A helical minibinder against an archaeal response regulator

The starting design is an 86-residue minibinder that rests two of its helices against a two-component system response regulator from a Thermoplasmatota archaeon. All structures and effects on binding described here are computational predictions, not measurements.

Target sequence: MKKIIAVDDELDLLFTIKKVIEYSNDDYKVTTIDSGKKLFQQLKKETPDLILLDIMMPVENGWEIHKKIKSTPEWSRIPIIFISSVVDDTSKRTAREMGDDYLEKPFTFDDLNTKIKNVLNKIK

Starting binder sequence: SEFSRLLSSSRLGRLAALLIELFLEAREDEGLDFSEELMEELEEVIKEMLELAAAPKGEISEEERREIFYYLVDKFFPLLERARRR

Computed backbone of the complex, before any changes:
């Protein structure tokens, strides 16, 4: 069972991508979370194999969340795929410098599935 | 066209496009079995999703729109799963 956390403030997106991801592979289990606070509560209970992390959230943006995860030893190795709209070259550069991946909204099913498979196949 | 613009410009339209893409890719999968009846049910759910995305703002609240969308997604995926069962 591969455990994926998806973090975004768009509730209908979270609901939809959970269904899409779990349909793509019976071995995938997605937990959807709509805030940084709830994410950290979940991470204290269970470490996922992958985090899909929206950058543009209201209270605590995805970069701040990412920094907290990477600075915490028990979480620092969790791979992260950022999900965001195209606009910000700084966001793309930051993701690349930190060795994580980036998925641009709007995205296709094929792009989402390929990014997830590539990350999860590398962690054995 | 209005259809293409709907799929690209509205939040629910973009999510419906994601599900339509998934459906079209599933149809190409030789390991799946789509009966004529299953296809009709899937097409009806897709039609309802597009109608929901096109519904004028004053007609339903955003909360009602979200709840109906969740209902349609919950109908869509069990239908796709039926194609995997033999």
């Amino acid at each position: 069972m591969k455990k994926i956390i998806a973090v975004d403030d768009e509730l209908d997106l979270l609901f939809t991508i959970k269904k899409v991801i779990e349909y793509s592979n019976d071995d995938y289990k997605v937990t959807t979370i709509d805030s940084g606070k709830k994410l950290f509560q979940q991470l204290k209970k269970e470490t996922p194999d992958l985090i899909l992390l929206d950058i543009m959230m209201p209270v605590e943006n995805g970069w701040e969340i990412h920094k907290k995860i990477k600075s915490t030893p028990e979480w620092s190795r969790i791979p992260i795929i950022f999900i965001s709209s195209v606009v910000d070259d700084t966001s793309k550069r930051t993701a690349r410098e930190m060795g994580d991946d980036y998925l641009e909204k709007p995205f296709t099913f094929d792009d989402l599935n390929t990014k997830i498979k590539n990350v999860l196949n590398k962690i054995k | 066209s209005e259809f293409s613009r709907l799929l690209s410009s509205s939040r629910l339209g973009r999510l419906a496009a994601l599900l339509i893409e998934l459906f079209l890719e599933a149809r190409e999968d030789e390991g799946l079995d789509f009966s004529e009846e299953l296809m009709e049910e899937l097409e009806e759910v897709i039609k309802e999703m597009l109608e929901l995305a096109a519904a004028p703002k004053g007609e339903i609240s955003e909360e009602e729109r979200r709840e109906i969308f969740y209902y349609l997604v919950d109908k869509f995926f069990p239908l796709l799963e039926r194609a995997r069962r033999r």

Binder helix 2 runs from target D12 and T16 across to the target's P106–F109 segment, presenting L15, L18, L19 and L22, while its E21 hydrogen-bonds to the backbone of target F109. Binder helix 4 follows the target helix bearing F15, K19, V20 and Y23, which it meets with Y70, V73, F77 and L80. Salt bridges join binder R11, D74 and R84 to target D12, K19 and D26, respectively. All mutations are in the binder, and each step is made on, and compared with, the best design so far.

Step 1. L7P, E41Q, F77V and L80M are made together. L7 and E41 have no steady target contact, while in helix 4, F77 lies against target K19, V20 and Y23, and L80 against Y23. Computed binding goes down sharply, and no reliable pose is found. Valine may leave a gap where the ring sat, and proline may disturb helix 1, but this step cannot separate the causes. The starting design is retained.

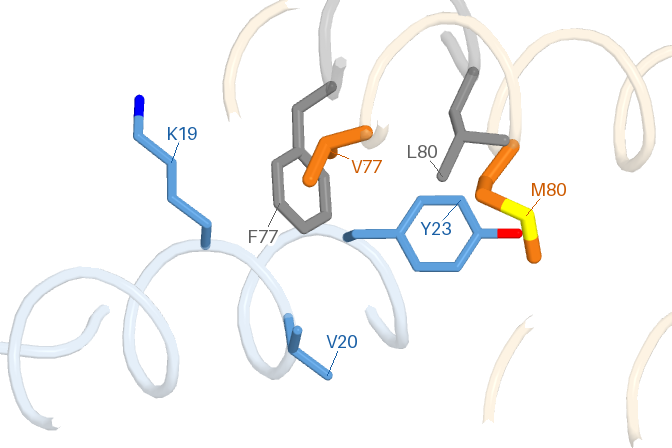
F77V and L80M beside target K19, V20 and Y23, with old side chains in gray, new ones in orange and target residues in blue. Each close-up shows one of several predicted models, with close polar atoms joined by dashes; the description keeps to bonds found in a majority of the models.

Step 2. E28R alters a helix 2 residue with no steady contact, and Y70H replaces a helix 4 tyrosine that touches target D12 and F15 and hydrogen-bonds to the backbone of target L11. Computed binding goes up, and both mutations are carried forward. H70 stays against F15 and hydrogen-bonds to D12, while R28 makes no steady contact. A compact polar ring plausibly suits a site shared by an aromatic and an acidic residue, although neither mutation is tested alone.

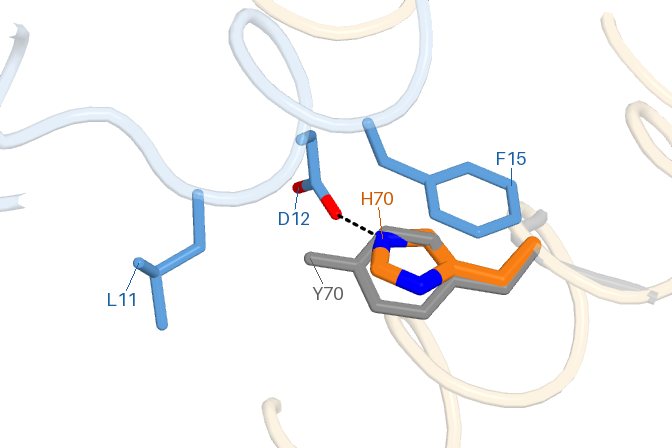
Y70H with target L11, D12 and F15.

Step 3. D74T and L80N both fall in helix 4. At this stage D74 touches target F15 and forms a salt bridge with target K19, and L80 rests on target Y23. The pair sends computed binding far down and is discarded. With no dependable pose to inspect, the likely costs are the lost charge pair, a polar amide placed against the tyrosine ring, or both.

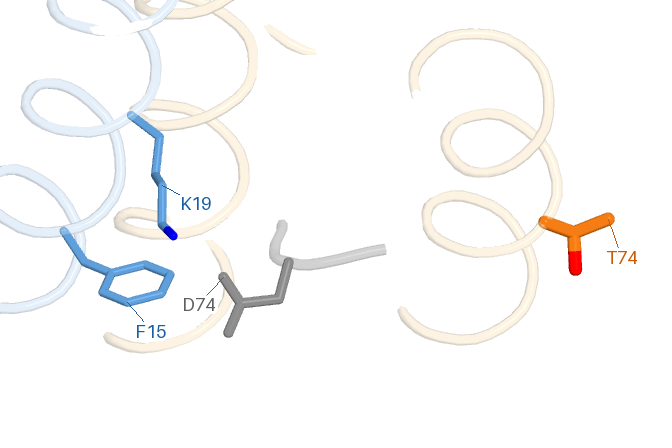
D74T near target F15 and K19, with the variant laid onto the earlier design's pose.

Step 4. R66N shortens a helix 4 side chain that lies against target D12, and L80K puts a charge in place of the leucine on target Y23. Computed binding again goes down steeply, the binder cannot be placed with confidence, and neither mutation is kept. This step and the previous one both make position 80 polar, which suggests that Y23 prefers a nonpolar partner. Removing a positive charge near D12 could also contribute.

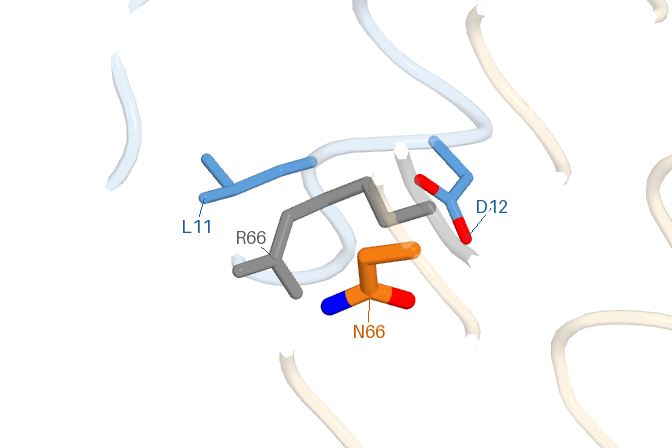
R66N with target L11 and D12.

Step 5. E2L in helix 1 and M39E in helix 3 replace residues with no steady hold on the target. Computed binding is essentially unchanged, so the step 2 design remains the best so far. Neither new side chain engages the target, as expected for positions off the binding face.

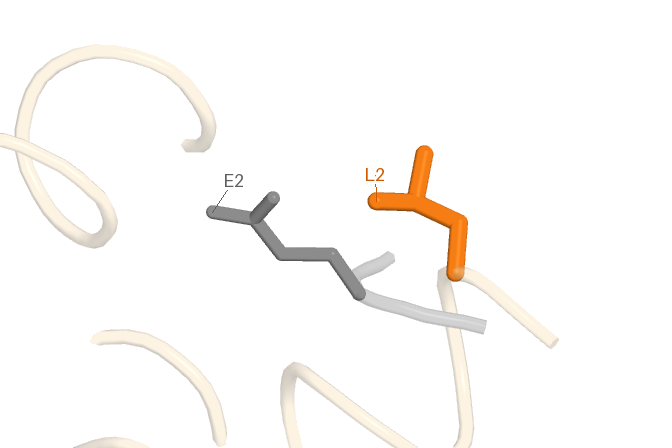
E2L, with the old binder laid onto the new pose and no target residue close enough to be drawn.

Step 6. E21T is made alone in helix 2, where the glutamate lies against target T108 and F109 and hydrogen-bonds to the F109 backbone. The result is a large drop in computed binding, and the mutation is set aside. T21 only grazes T108, and the hydrogen bond is gone. Binder L22 also loses target Y23, E25 loses F109, and R66 loses D12. In this setting the shorter side chain seems unable to reach the backbone, and the interface loosens more widely.

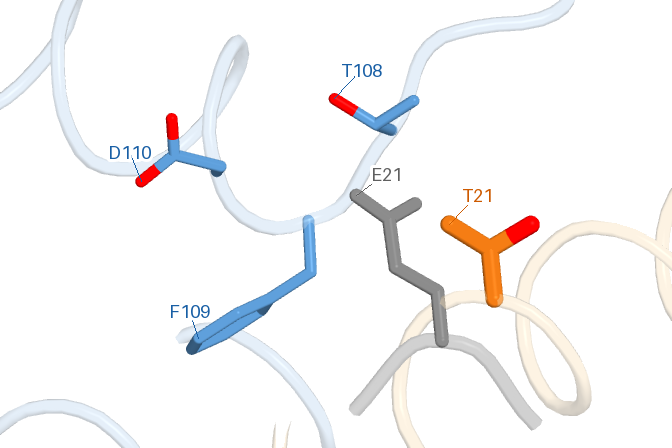
E21T with target T108, F109 and D110.

Step 7. E21T, at the same contact with target T108 and F109, is paired with L32I, at a loop residue that just brushes target Y23. Computed binding goes down, though less steeply, and the pair is dropped. T21 has no steady contact, binder L22 and E25 both leave F109, and R66 leaves D12. Weaker anchoring at F109 is again the likely cost. I32 brushes Y23 as leucine did, so the contacts do not explain the milder fall.

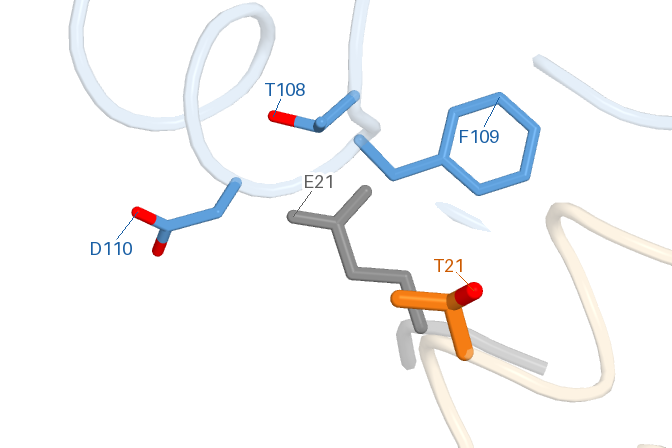
E21T, here accompanied by L32I, near target T108, F109 and D110.

Step 8. L15T changes a helix 2 leucine that touches target D12 and L13, and L80M changes the leucine on target Y23. Computed binding goes up, making this the best design so far. T15 keeps both contacts and adds target T16, while M80 stays on Y23. Binder R65 gains a salt bridge with D12 and R66 moves from D12 to target L11, although L18 loses target F109. A small polar residue may fit better between D12 and T16, and methionine preserves the nonpolar cover of Y23. The credit cannot be divided between them.

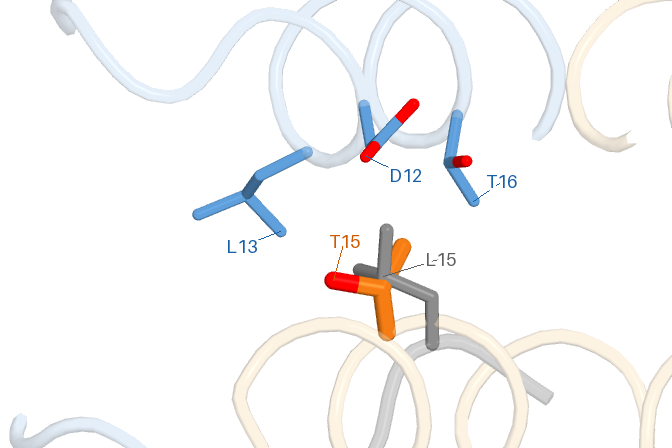
L15T with target D12, L13 and T16.

Step 9. E25A removes a helix 2 acid lying near the like charge of target D110, and H70R replaces the histidine that hydrogen-bonds to target D12 and touches F15. Computed binding goes down, and the step 8 design stands. A25 has no steady contact. R70 forms a salt bridge with D12, touches target L11 and F15, and hydrogen-bonds to the L11 backbone. These apparently favorable contacts do not account for the decline, though a third arginine beside binder R65 and R66 may crowd the site.

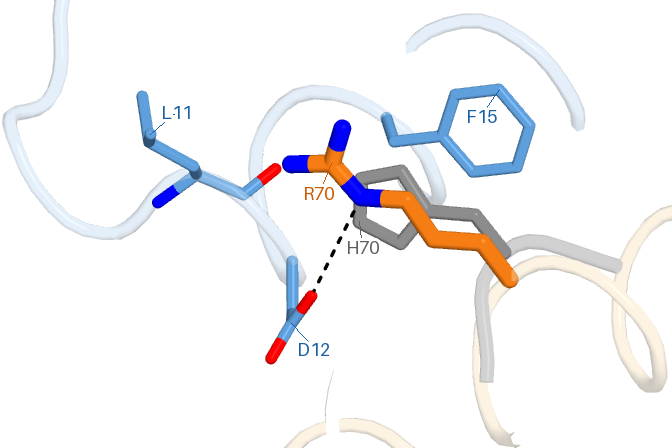
H70R with target L11, D12 and F15.

Step 10. L19M alters the helix 2 leucine on target T16, and F77D replaces the ring lying across target K19, V20 and Y23. Computed binding goes down heavily, leaving no trustworthy pose, and both mutations are rejected. Aspartate could in principle pair with K19, but it probably cannot replace a broad nonpolar surface against V20 and Y23. The effect of L19M is unresolved.

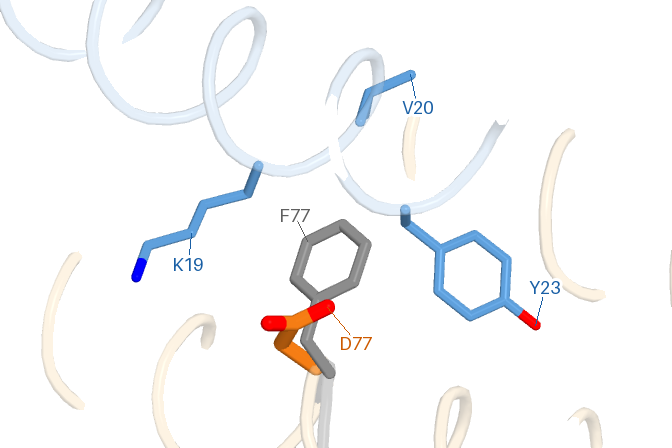
F77D near target K19, V20 and Y23, with the variant laid onto the earlier design's pose.

Step 11. R14F replaces a helix 2 arginine that rests on target P106. Computed binding goes down, so arginine stays. F14 touches more of the target, reaching L13, K105, P106 and F107, and the contacts alone do not explain the loss. A flexible, charged side chain may suit this loop better than a rigid ring.

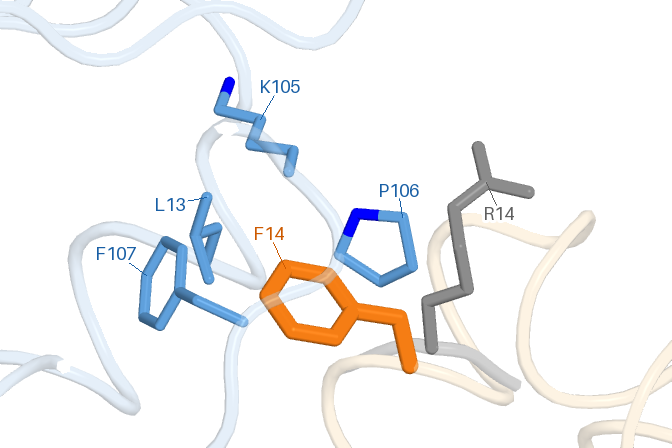
R14F with target L13, K105, P106 and F107.

Step 12. F77V is made by itself, at the helix 4 contact with target K19, V20 and Y23. Computed binding goes down sharply, no credible pose remains, and phenylalanine is retained. This mutation alone could therefore account for the result of step 1. Valine is nonpolar too, so the site appears to need the size or flat shape of the ring.

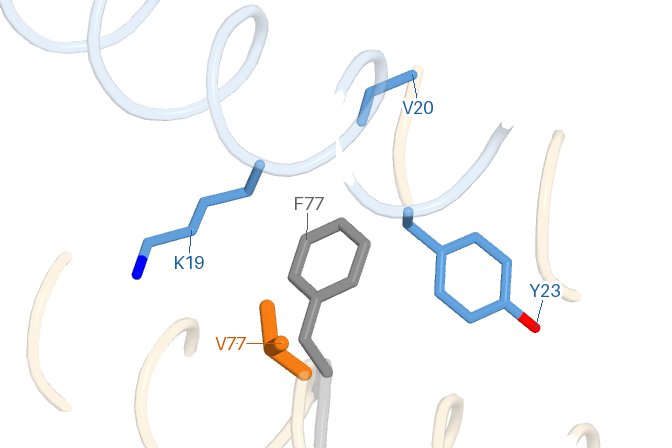
F77V near target K19, V20 and Y23, with the variant laid onto the earlier design's pose.

Step 13. R11K, A16I, A17Y and E25A all fall in helix 2. R11 now forms a salt bridge with target E10, the two alanines have no steady contact, and E25 sits near target D110. Computed binding goes up, and all four are carried forward. Y17 lies along target P106, F107 and T108. K11 touches E10 without the salt bridge, I16 makes no steady contact, and A25 grazes target F109 and D110. Binder L18 gains target V20 and F109, while T15 loses target L13, H70 no longer packs against D12, and E21 loses its backbone hydrogen bond. New cover for the loop and relief of charge repulsion are plausible benefits, but no mutation is isolated.

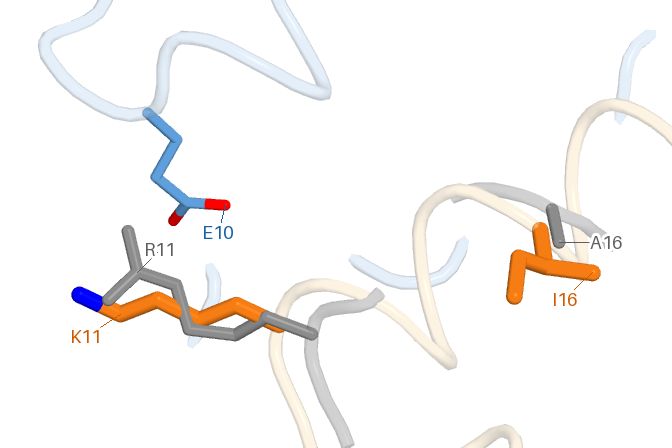
R11K and A16I, with target E10.

Step 14. K11Y replaces the lysine against target E10, and A25L enlarges the alanine that grazes target F109 and D110. With this pair computed binding goes down, so the step 13 design is kept. Y11 still touches E10, L25 rests on F109, and binder E21 regains its hydrogen bond to the F109 backbone, but L18 loses target V20 and F109. Bulk at position 25 may displace L18, or the loss of positive charge near E10 may matter.

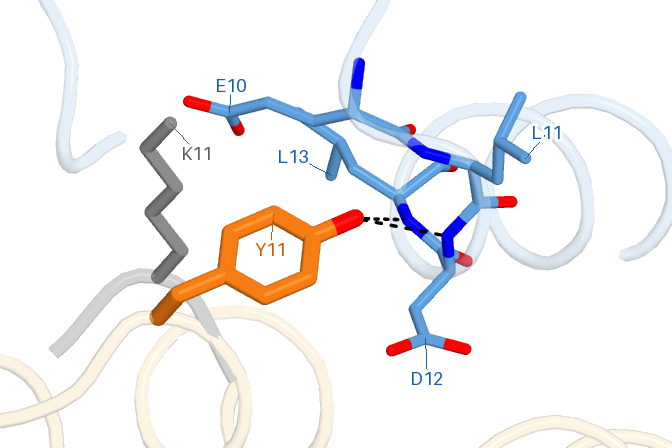
K11Y with target E10, L11, D12 and L13.

Step 15. L19K changes only the helix 2 leucine on target T16. Computed binding goes far down, with no reliable pose, and the mutation is discarded. Lysine probably brings an unpaired charge into a sheltered part of the interface, and it may also disturb the binder's own packing.

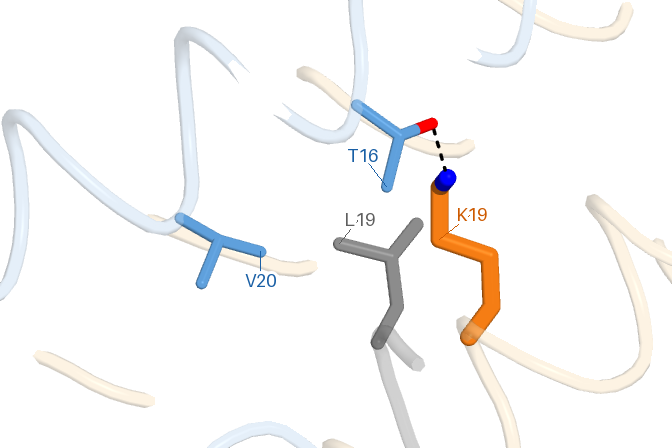
L19K with target T16 and V20.

Step 16. E21T is made on the step 13 design, in which E21 touches only target T108. Computed binding goes up, and the mutation is kept. T21 stays against T108 and hydrogen-bonds to the backbone of target F109. In steps 6 and 7 this mutation removed that bond, whereas here it restores it. The intervening mutations, including nearby Y17 and A25, may seat helix 2 so that the shorter side chain can reach.

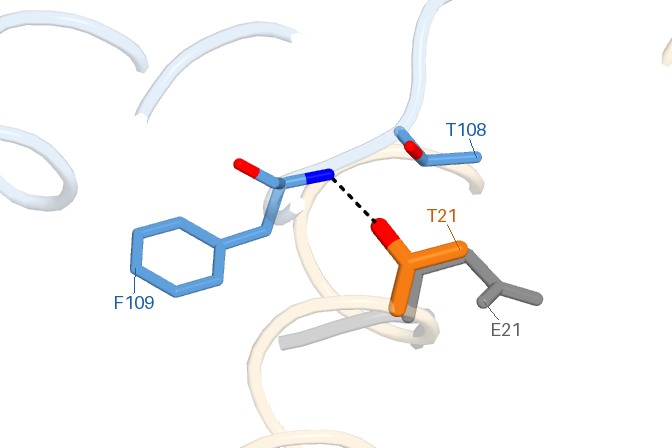
E21T with target T108 and F109.

The step 16 design is the best overall, with a confidently modelled interface and computed binding far above the start. It carries R11K, L15T, A16I, A17Y, E21T, E25A, E28R, Y70H and L80M.

Final binder sequence: SEFSRLLSSSKLGRTIYLLITLFLAARRDEGLDFSEELMEELEEVIKEMLELAAAPKGEISEEERREIFHYLVDKFFPLMERARRR

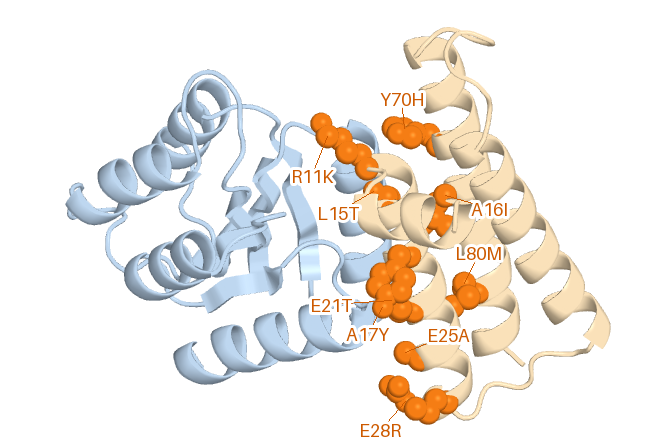
The whole final complex, with the target in pale blue, the binder in pale orange and side chains that differ from the start as orange spheres.

For this target, the predictions favor a nonpolar center. Binder F77 supplies a large ring against target K19, V20 and Y23, with leucine or methionine at 80 on Y23 and leucine at 19 on target T16. Binder L18 and L22 span target V20 and F109. Along the target's P106–F109 segment, the favored set is R14, Y17, a small residue at 25, and a side chain at 21 that reaches the F109 backbone, with the choice of threonine or glutamate depending on the rest of the design.

Around this center, the best model uses polar and complementary charged residues. Binder T15 meets target T16, H70 and R65 engage target D12, D74 pairs with target K19, and R28 pairs with target D110, although none of these is tested alone. The predictions argue most clearly against valine at 77, lysine at 19 and phenylalanine at 14. Paired mutations add weaker evidence against aspartate at 77, polar residues at 80, arginine at 70, and bulky nonpolar or aromatic replacements at 11 and 25. Extra contacts do not by themselves raise computed binding.